Scientist: A histidine on a loop, just past a helix rich in nonpolar side chains, marks this site on glucuronoxylan 4-O-methyltransferase from Mesangiospermae.

The target sequence is: MTSAELSLTTTVLRNCSPQCNLLVFGLSHETLLWWALNHPGRTVFLDENEYLISKFEQNFTGFEGYDVQFTTKVSQSEEMIRYAREHRGDECRPVQNLLFSECQLAINDLPNHLYNIDWDVILIDGPRGYSPETPGRMAAIFSAAVMGRTKRRGERKGKETHVLVHEFGREVERVYSEEFLCRENLVEVRDQLAHFVVAPSPTSAEEHGNFEFCTGGDNHHIRNSREN

The starting minibinder, 79 residues long, is: YLSEILQAMVDQKNWEGVKMFMDYMMIVLKNPGLREEGKEVATVFEWNQGLLESVFDDFSPEGQDVFRRLVEQVKKFRQ

Predicted complex (target, then binder):
Amino acid sequence: MTSAELSLTTTVLRNCSPQCNLLVFGLSHETLLWWALNHPGRTVFLDENEYLISKFEQNFTGFEGYDVQFTTKVSQSEEMIRYAREHRGDECRPVQNLLFSECQLAINDLPNHLYNIDWDVILIDGPRGYSPETPGRMAAIFSAAVMGRTKRRGERKGKETHVLVHEFGREVERVYSEEFLCRENLVEVRDQLAHFVVAPSPTSAEEHGNFEFCTGGDNHHIRNSREN
Amino acid sequence: YLSEILQAMVDQKNWEGVKMFMDYMMIVLKNPGLREEGKEVATVFEWNQGLLESVFDDFSPEGQDVFRRLVEQVKKFRQ
């Protein structure tokens, strides 16, 4: 990350402290920096390399990481976004428990206890997504968007989720962020790092079957929309 | 910028955060593929070494050990 990107991430984490739940997609040379910045908050790292996760756990007491299988390749990005748009009313709906999701973009194979954590900050810096035949960030972006909208009710009810998407200049990251995190939730872009703020979906959205990720720009109240 | 992060951790008396930050510096300084990042980290450490020395007794034994090793690692990096 550049200095501007590091500054943005630092500001988000410091404003969230000290009770911040941080989820990070990707291991990097910055892994220990994120962990240190969020201490004593809970930080969980997800990466596709099980061996590397194990090495961090062995070398750093208290490190928490899990391997994840990213099954969607960069070359599938157009196919997968059409699929998600077609199924946003059922299996790819914005409010759901990811653990039980049938959406092909849902990351549903993590240890069950992770689905009970209300994430305050989600940093998407993995998988690498450098070439068409390698995993892309489509599933991470979709899953972050659903996690932000599906926060449990209780003491964290109504608390926003900050989603940071690195490599935002890449088409996949831009298109998927706009589709699932939405332009109206974009706060700032510094270099290649985009900062989105996602609010939990209201209970009435579930009751009325509202399956939209993004709003149309006007007030969402359909009270007495003018009869011409 | 990194200096502000480190100074804030010291101000908050976040000694585990300071240790983790020093661990981060060690990883960067030891990685030959991160030479430019290493130059910045070395400068940040050198600018803040006096501050860290002034609070050394507040570090855990592990934090004290990392600090001593970091002093030597920065010297090696600057050779």
């Amino acid at each position: 990350m550049t200095s501007a990107e590091l500054s943005l991430t630092t500001t988000v984490l410091r404003n969230c402290s000290p009770q911040c739940n941080l989820l990070v997609f990707g291991l990097s040379h910055e892994t220990l920096l994120w962990w240190a910045l969020n201490h004593p908050g809970r930080t969980v790292f997800l990466d596709e390399n099980e061996y590397l996760i194990s090495k961090f756990e062995q070398n750093f007491t208290g490190f928490e990481g899990y391997d994840v299988q990213f099954t969607t390749k960069v070359s599938q990005s157009e196919e997968m976004i059409r699929y998600a748009r077609e199924h946003r009313g059922d299996e790819c709906r914005p409010v759901q428990n990811l653990l039980f999701s049938e959406c092909q973009l849902a990351i549903n194979d993590l240890p069950n206890h992770l689905y009970n954590i209300d994430w305050d900050v989600i940093l998407i810096d993995g998988p690498r997504g450098y070439s068409p035949e390698t995993p892309g960030r489509m599933a991470a972006i979709f899953s972050a968007a659903v996690m932000g909208r599906t926060k449990r009710r209780g003491e964290r009810k109504g608390k926003e989720t900050h989603v940071l998407v690195h490599e935002f200049g890449r088409e996949v990251e831009r298109v998927y962020s706009e589709e699932f995190l939405c332009r109206e939730n974009l706060v700032e872009v510094r270099d290649q790092l985009a900062h989105f703020v996602v609010a939990p979906s209201p209970t009435s959205a579930e009751e009325h079957g509202n399956f939209e990720f993004c709003t149309g720009g006007d007030n969402h109240h359909i009270r007495n929309s003018r009869e011409n | 910028y990194l200096s502000e992060i480190l100074q804030a951790m010291v101000d908050q008396k976040n000694w585990e955060g300071v240790k983790m930050f020093m661990d981060y510096m060690m990883i960067v300084l030891k990685n030959p593929g991160l030479r430019e990042e290493g130059k910045e980290v070395a400068t940040v450490f050198e600018w803040n070494q006096g501050l860290l020395e002034s609070v050394f007794d507040d570090f855990s034994p592990e934090g004290q050990d990392v600090f001593r090793r970091l002093v030597e690692q920065v010297k090696k990096f600057r050779q």

How do its mutants compare?

Colleague: The structures and the effects on binding are all computed, not measured. Each mutant is compared with the parent sequence, meaning the best design so far.

Scientist: What does M20->G do in the binder's second helix?

Colleague: Predicted binding is much weaker. M20 lies against target W35, A36 and H39, and the mutant has no reliable placement. Glycine removes that side chain and tends to loosen helices, either of which could matter in this background.

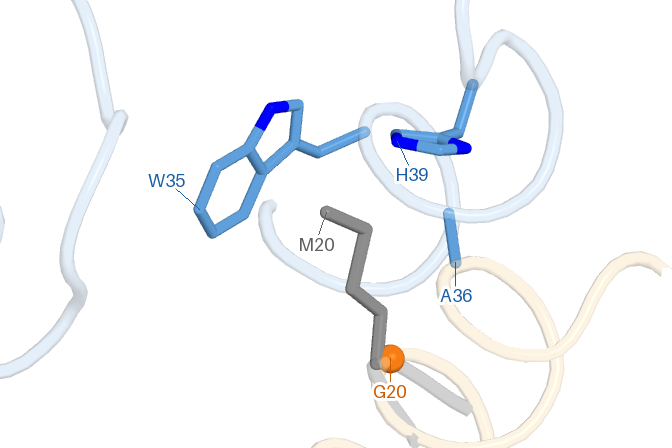
M20->G overlaid on the parent's pose near target W35, A36 and H39, with the old side chain gray, the new residue orange and the target's residues blue. The close-ups each come from a single predicted structure, whose polar contacts are dashed; a bond that most other predictions lack is treated as absent in the text.

Scientist: And L34->E, in a binder loop?

Colleague: The predicted effect is strongly negative. L34 rests on target H29, whereas with glutamate the binding arrangement is uncertain. A charged group may be a poor replacement for that nonpolar contact.

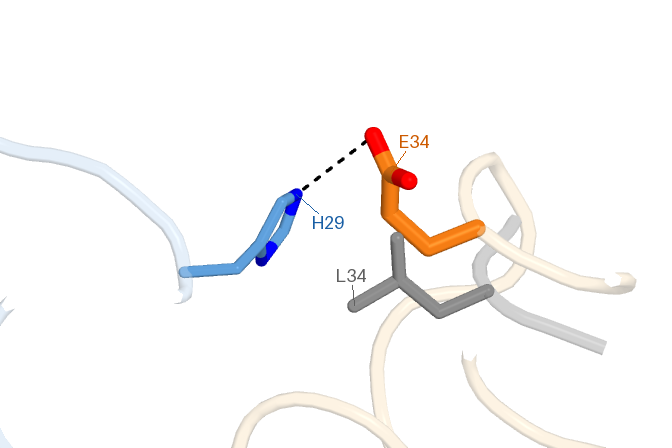
L34->E beside target H29.

Scientist: What about M20->A with F21->Y, both in the second helix?

Colleague: Predicted binding is far weaker, with no dependable docking. Alanine shortens the side chain that reaches target W35, A36 and H39, while tyrosine adds a hydroxyl to the ring touching target L33. Their effects can't be separated.

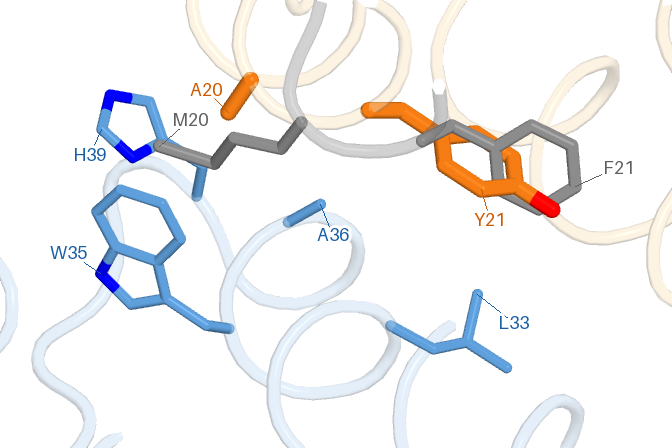
M20->A and F21->Y with target L33, W35, A36 and H39.

Scientist: Suppose M9->Q in the first helix accompanies Y24->R in the second.

Colleague: That has a large negative predicted effect. M9 meets target A36 and L37, and Y24 sits against target H29, E30, L32 and L33. Both substitutions bring more polar groups to largely nonpolar surfaces, which may be why no clear complex emerges.

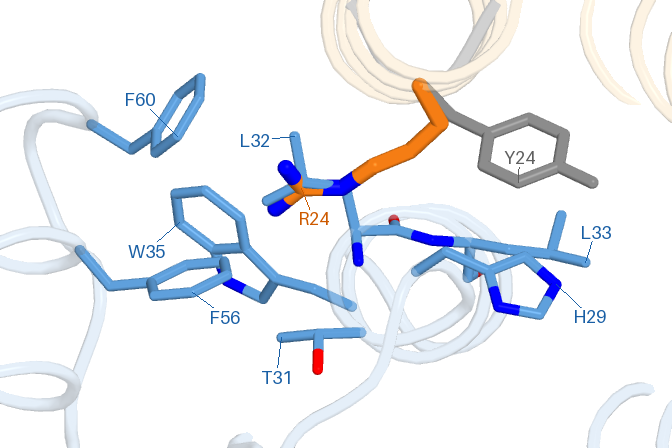
Y24->R overlaid on the parent's pose, near target H29, L32, L33 and W35.

Scientist: How does F21->Y fare with L34->I?

Colleague: Predicted binding weakens sharply. The parent's F21 touches target L33 and its L34 touches target H29, but the mutant can't be placed with confidence. An added hydroxyl and a shifted branch are small changes, so the fit may be exacting at one or both positions.

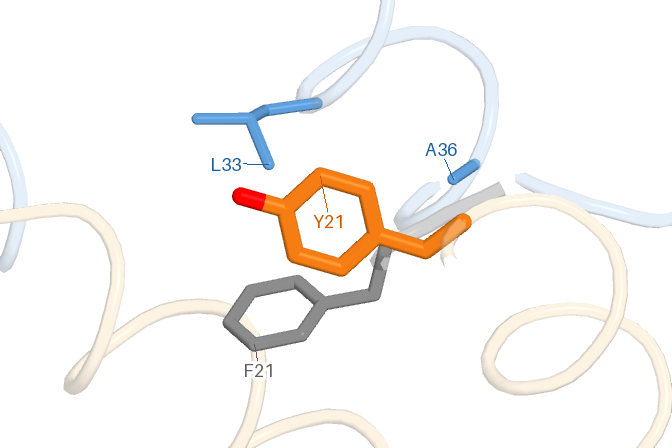
F21->Y near target L33 and A36.

Scientist: What happens with A8->W and M9->L in the first helix?

Colleague: The predicted effect is positive, and this becomes the parent sequence. A8 has no consistent contact, but W8 reaches target R14 and L37. L9 only grazes target A36, where methionine covers A36 and L37. Binder L2 and I5 gain contact with target L33, while I5 leaves L37 and binder Y1 loses its hydrogen bonds to target T10 and the L6 backbone. The broad tryptophan ring plausibly supplies the gain, though neither substitution is isolated.

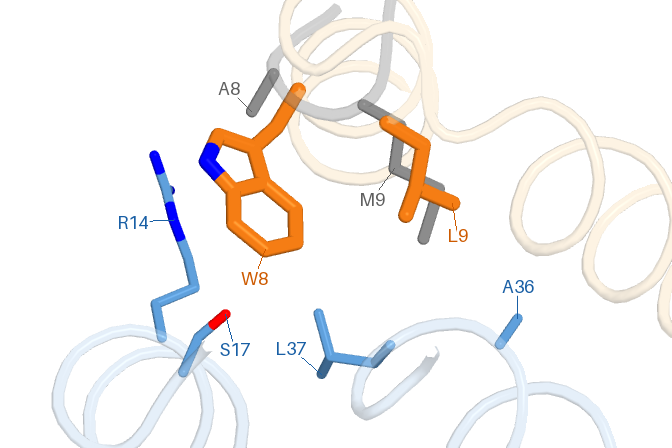
A8->W and M9->L with target R14, S17, A36 and L37.

Scientist: And Y1->I, at the binder's N-terminus?

Colleague: Predicted binding is much stronger, so I1 is carried forward. Both residues lie against target L6, S7 and T10, so the contacts alone don't explain the gain. With tyrosine's hydrogen bonds already gone, a compact aliphatic side chain may fit this stretch of target helix better.

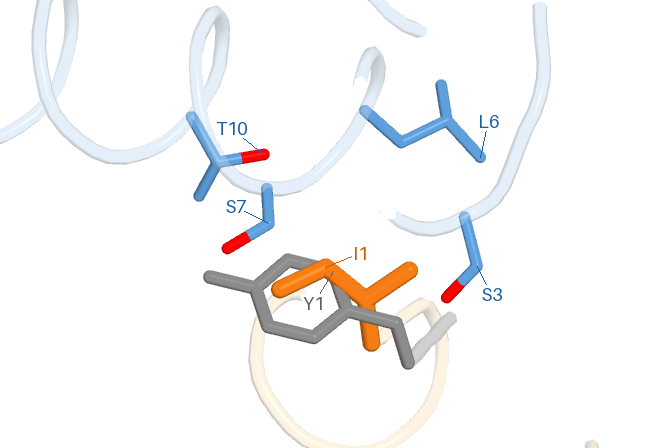
Y1->I beside target S3, L6, S7 and T10.

Scientist: What does Y24->R do alone in this parent sequence?

Colleague: Its predicted effect is strongly negative. Tyrosine contacts target H29, E30, L32 and L33, and arginine leaves the binder without a convincing placement. A flexible, charged chain probably can't reproduce the ring's packing.

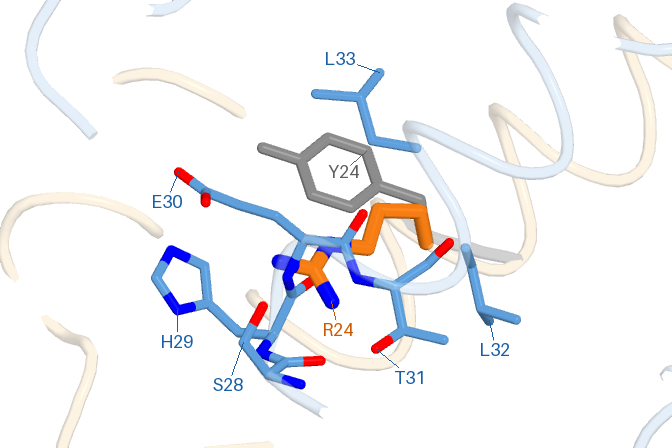
Y24->R overlaid on the parent's pose, near target H29, E30, L32 and L33.

Scientist: How about Y24->L together with L34->F?

Colleague: Predicted binding is again far weaker, and the docking is unresolved. Leucine keeps position 24 nonpolar but removes the ring beside target L32 and L33, while phenylalanine adds bulk where binder L34 meets target H29. Hydrophobicity alone seems insufficient, though either substitution could be responsible.

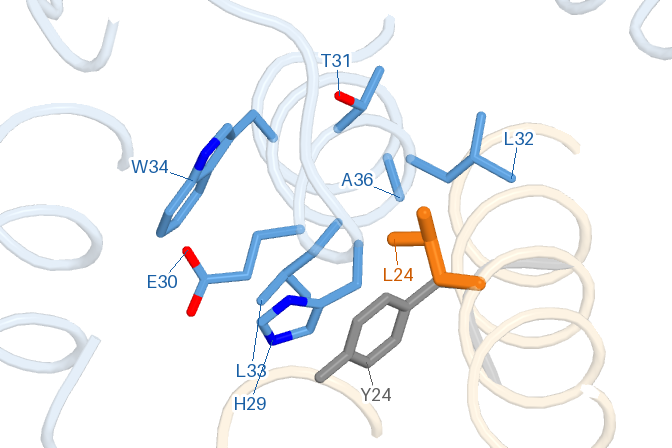
Y24->L overlaid on the parent's pose, near target H29, E30, L32 and L33.

Scientist: What comes of combining I1->V with M20->G?

Colleague: Predicted binding is stronger, and both enter the parent sequence. V1 keeps target L6 and S7 but gives up T10. G20 merely brushes target L32, W35 and A36, replacing methionine's fuller contact with W35, A36 and H39. Meanwhile, binder N14 gains packing against target H39, and binder I27 against target F56. Since M20->G alone is very unfavorable in the starting design, its effect appears to depend on background. Perhaps the altered first helix lets the binder settle differently, but neither substitution can take the credit alone.

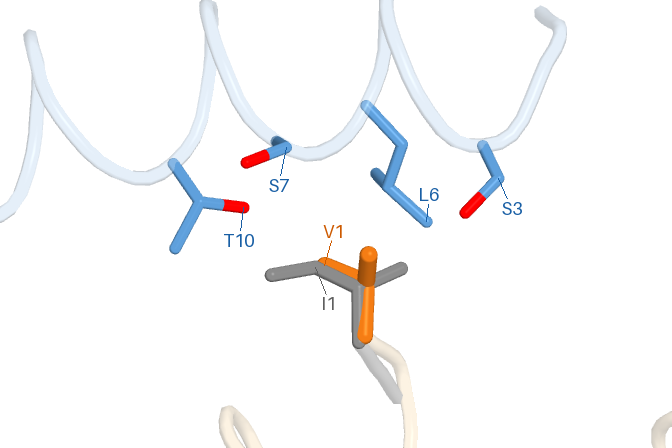
I1->V beside target S3, L6, S7 and T10.

Scientist: And W47->E with F56->Y, in the binder's third helix?

Colleague: Predicted binding is essentially unchanged, so the parent sequence stays. Neither position holds a steady contact with the target before or after, which probably explains the tolerance.

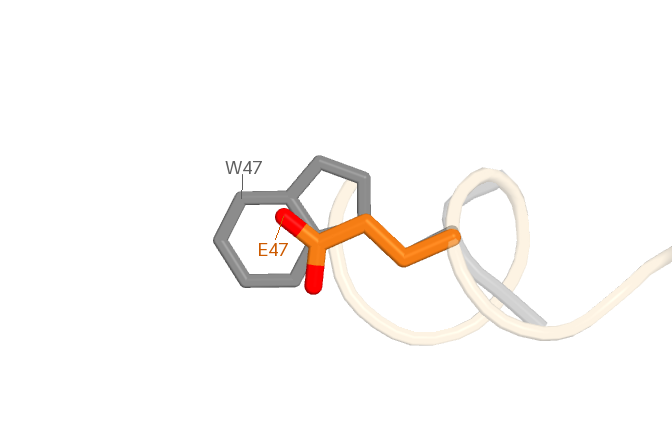
W47->E, with no target residue close enough to draw.

Scientist: What does I27->Y do in the second helix?

Colleague: The predicted effect is about neutral, and I27 stays. Tyrosine keeps isoleucine's contacts with target L32, F56 and F60 and adds H29. Binder E37 also reaches H29, while binder L9 loses target A36. There seems to be room for a ring, but no net benefit.

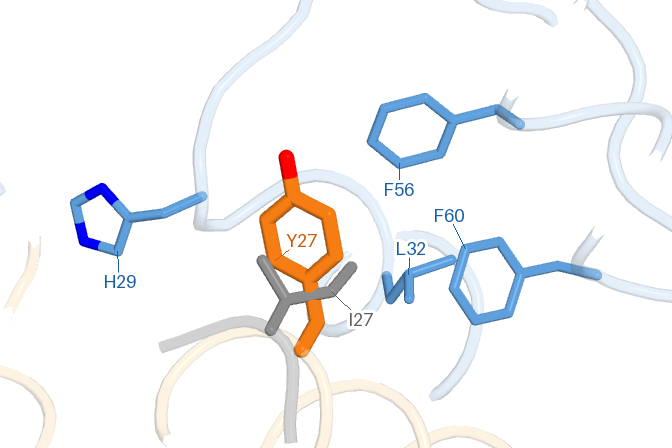
I27->Y among target H29, L32, F56 and F60.

Scientist: How does Y24->T compare?

Colleague: It makes predicted binding much weaker, with no trustworthy arrangement of the complex. Threonine is probably too short to span target H29, E30, L32 and L33 as tyrosine does, and its branching suits helices poorly.

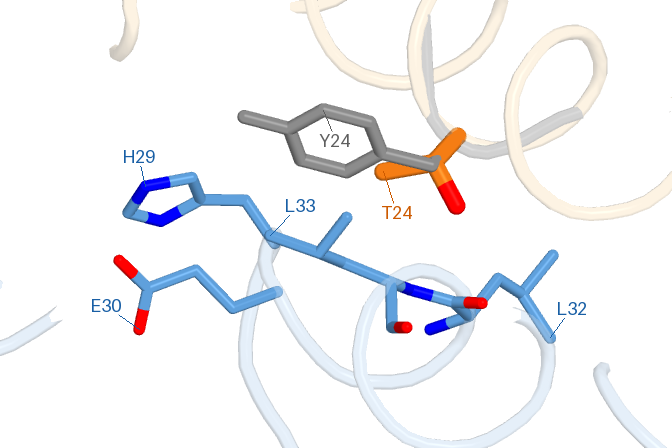
Y24->T overlaid on the parent's pose, near target H29, E30, L32 and L33.

Scientist: And F59->L, in a binder loop?

Colleague: Predicted binding hardly changes, and the substitution isn't kept. Neither side chain consistently touches the target, and leucine preserves the position's nonpolar character.

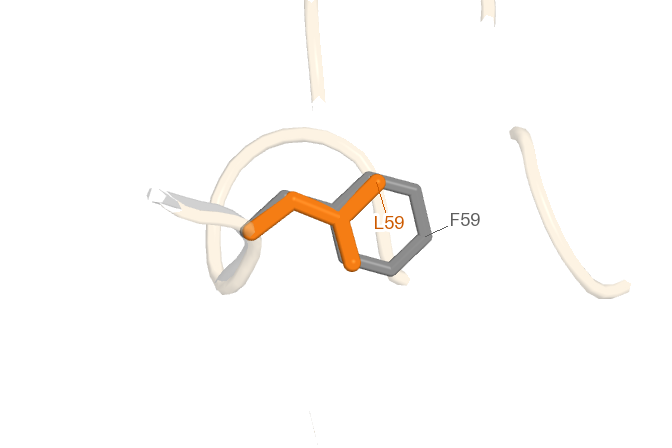
F59->L, with no target residue close enough to draw.

Scientist: What about E4->S with L9->A in the first helix?

Colleague: The predicted effect is large and negative. E4 only skims target R14, and S4 makes a backbone hydrogen bond to it. However, A9 lacks leucine's contact with target A36, binder I5 loses target L37, which it touches again in this parent, and binder I27 loses target F56. A smaller residue at position 9 may loosen the surrounding packing, although serine could also destabilize the helix.

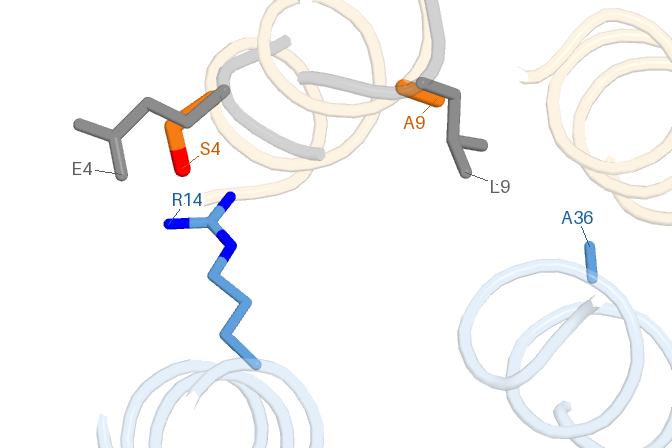
E4->S and L9->A with target R14 and A36.

Scientist: What happens with Y24->N?

Colleague: Predicted binding is far weaker. Tyrosine's contacts with target H29, E30, L32 and L33 give way to an uncertain placement. Asparagine is small and polar, and like the other replacements here it lacks the aromatic ring this patch seems to prefer.

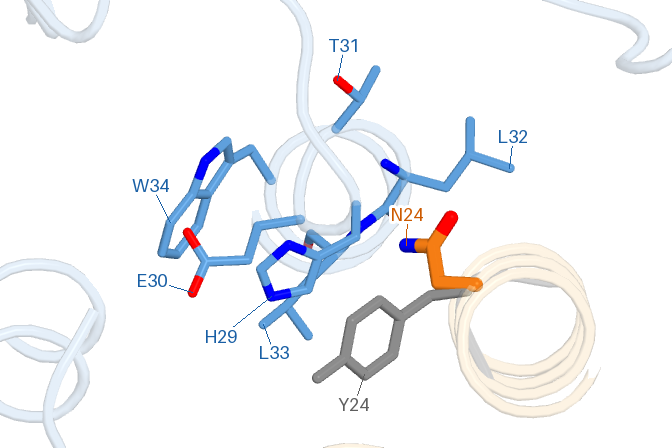
Y24->N overlaid on the parent's pose, near target H29, E30, L32 and L33.

Scientist: And V1->T at the N-terminus with G17->A in the second helix?

Colleague: Together they leave predicted binding about the same, and neither is kept. T1 only lightly touches target S3, L6 and S7, where valine sits against L6 and S7. A17 firms up glycine's faint contact with target A36 and H39. Elsewhere, binder W8, L9 and N14 lose packing against target S17, A36 and H39, respectively. The gains and losses may cancel.

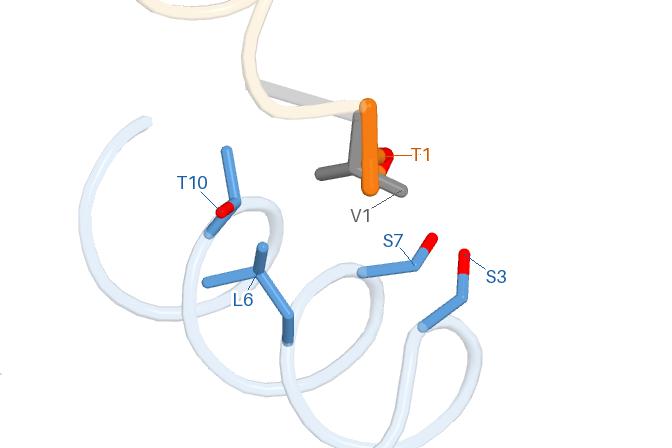
V1->T beside target S3, L6, S7 and T10.

Scientist: Which design ranks highest overall?

Colleague: The one carrying Y1->V, A8->W, M9->L and M20->G, whose predicted binding is much stronger than the starting design's and whose interface is confidently modelled.

Its sequence is: VLSEILQWLVDQKNWEGVKGFMDYMMIVLKNPGLREEGKEVATVFEWNQGLLESVFDDFSPEGQDVFRRLVEQVKKFRQ

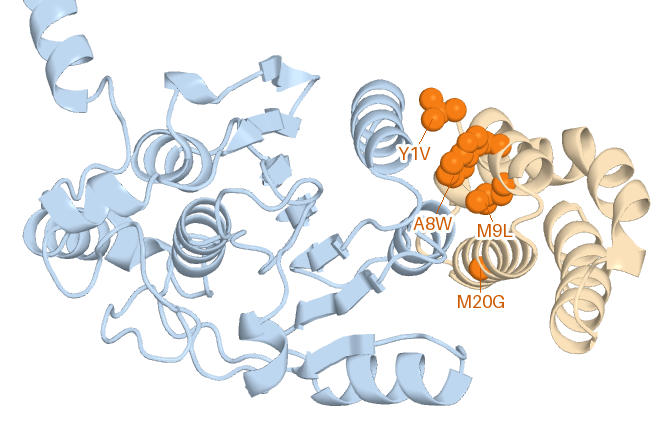
The final complex, with the target pale blue, the binder pale orange and the side chains that differ from the start as orange spheres.

Scientist: So what does this target want from a binder?

Colleague: The predictions favor well-fitted nonpolar packing from two helices. In and just before the first, they favor a compact aliphatic residue at position 1 against target L6 and S7, and the pairing of W8, against target R14, S17 and L37, with L9 beside target A36. Binder L2 and I5 add cover over target L6 and L33.

In the second helix, the clearest preference is for Y24 against target H29, E30, L32 and L33. Around it, the favored design has F21 on target L33 and isoleucine at 27 on target L32, F56 and F60, where tyrosine does about as well. Binder loops meet both target histidines, with L34 against H29 and N14 hydrogen bonding to the backbone of H39.

The predictions disfavor charged or small polar residues at 24 and glutamate at 34. F21->Y, other replacements for L34, and alanine or glutamine at 9 also look risky, though they appear only in paired substitutions. Glycine at 20 is favored only in combination with V1, W8 and L9, and the substitutions away from the interface bring no predicted gain.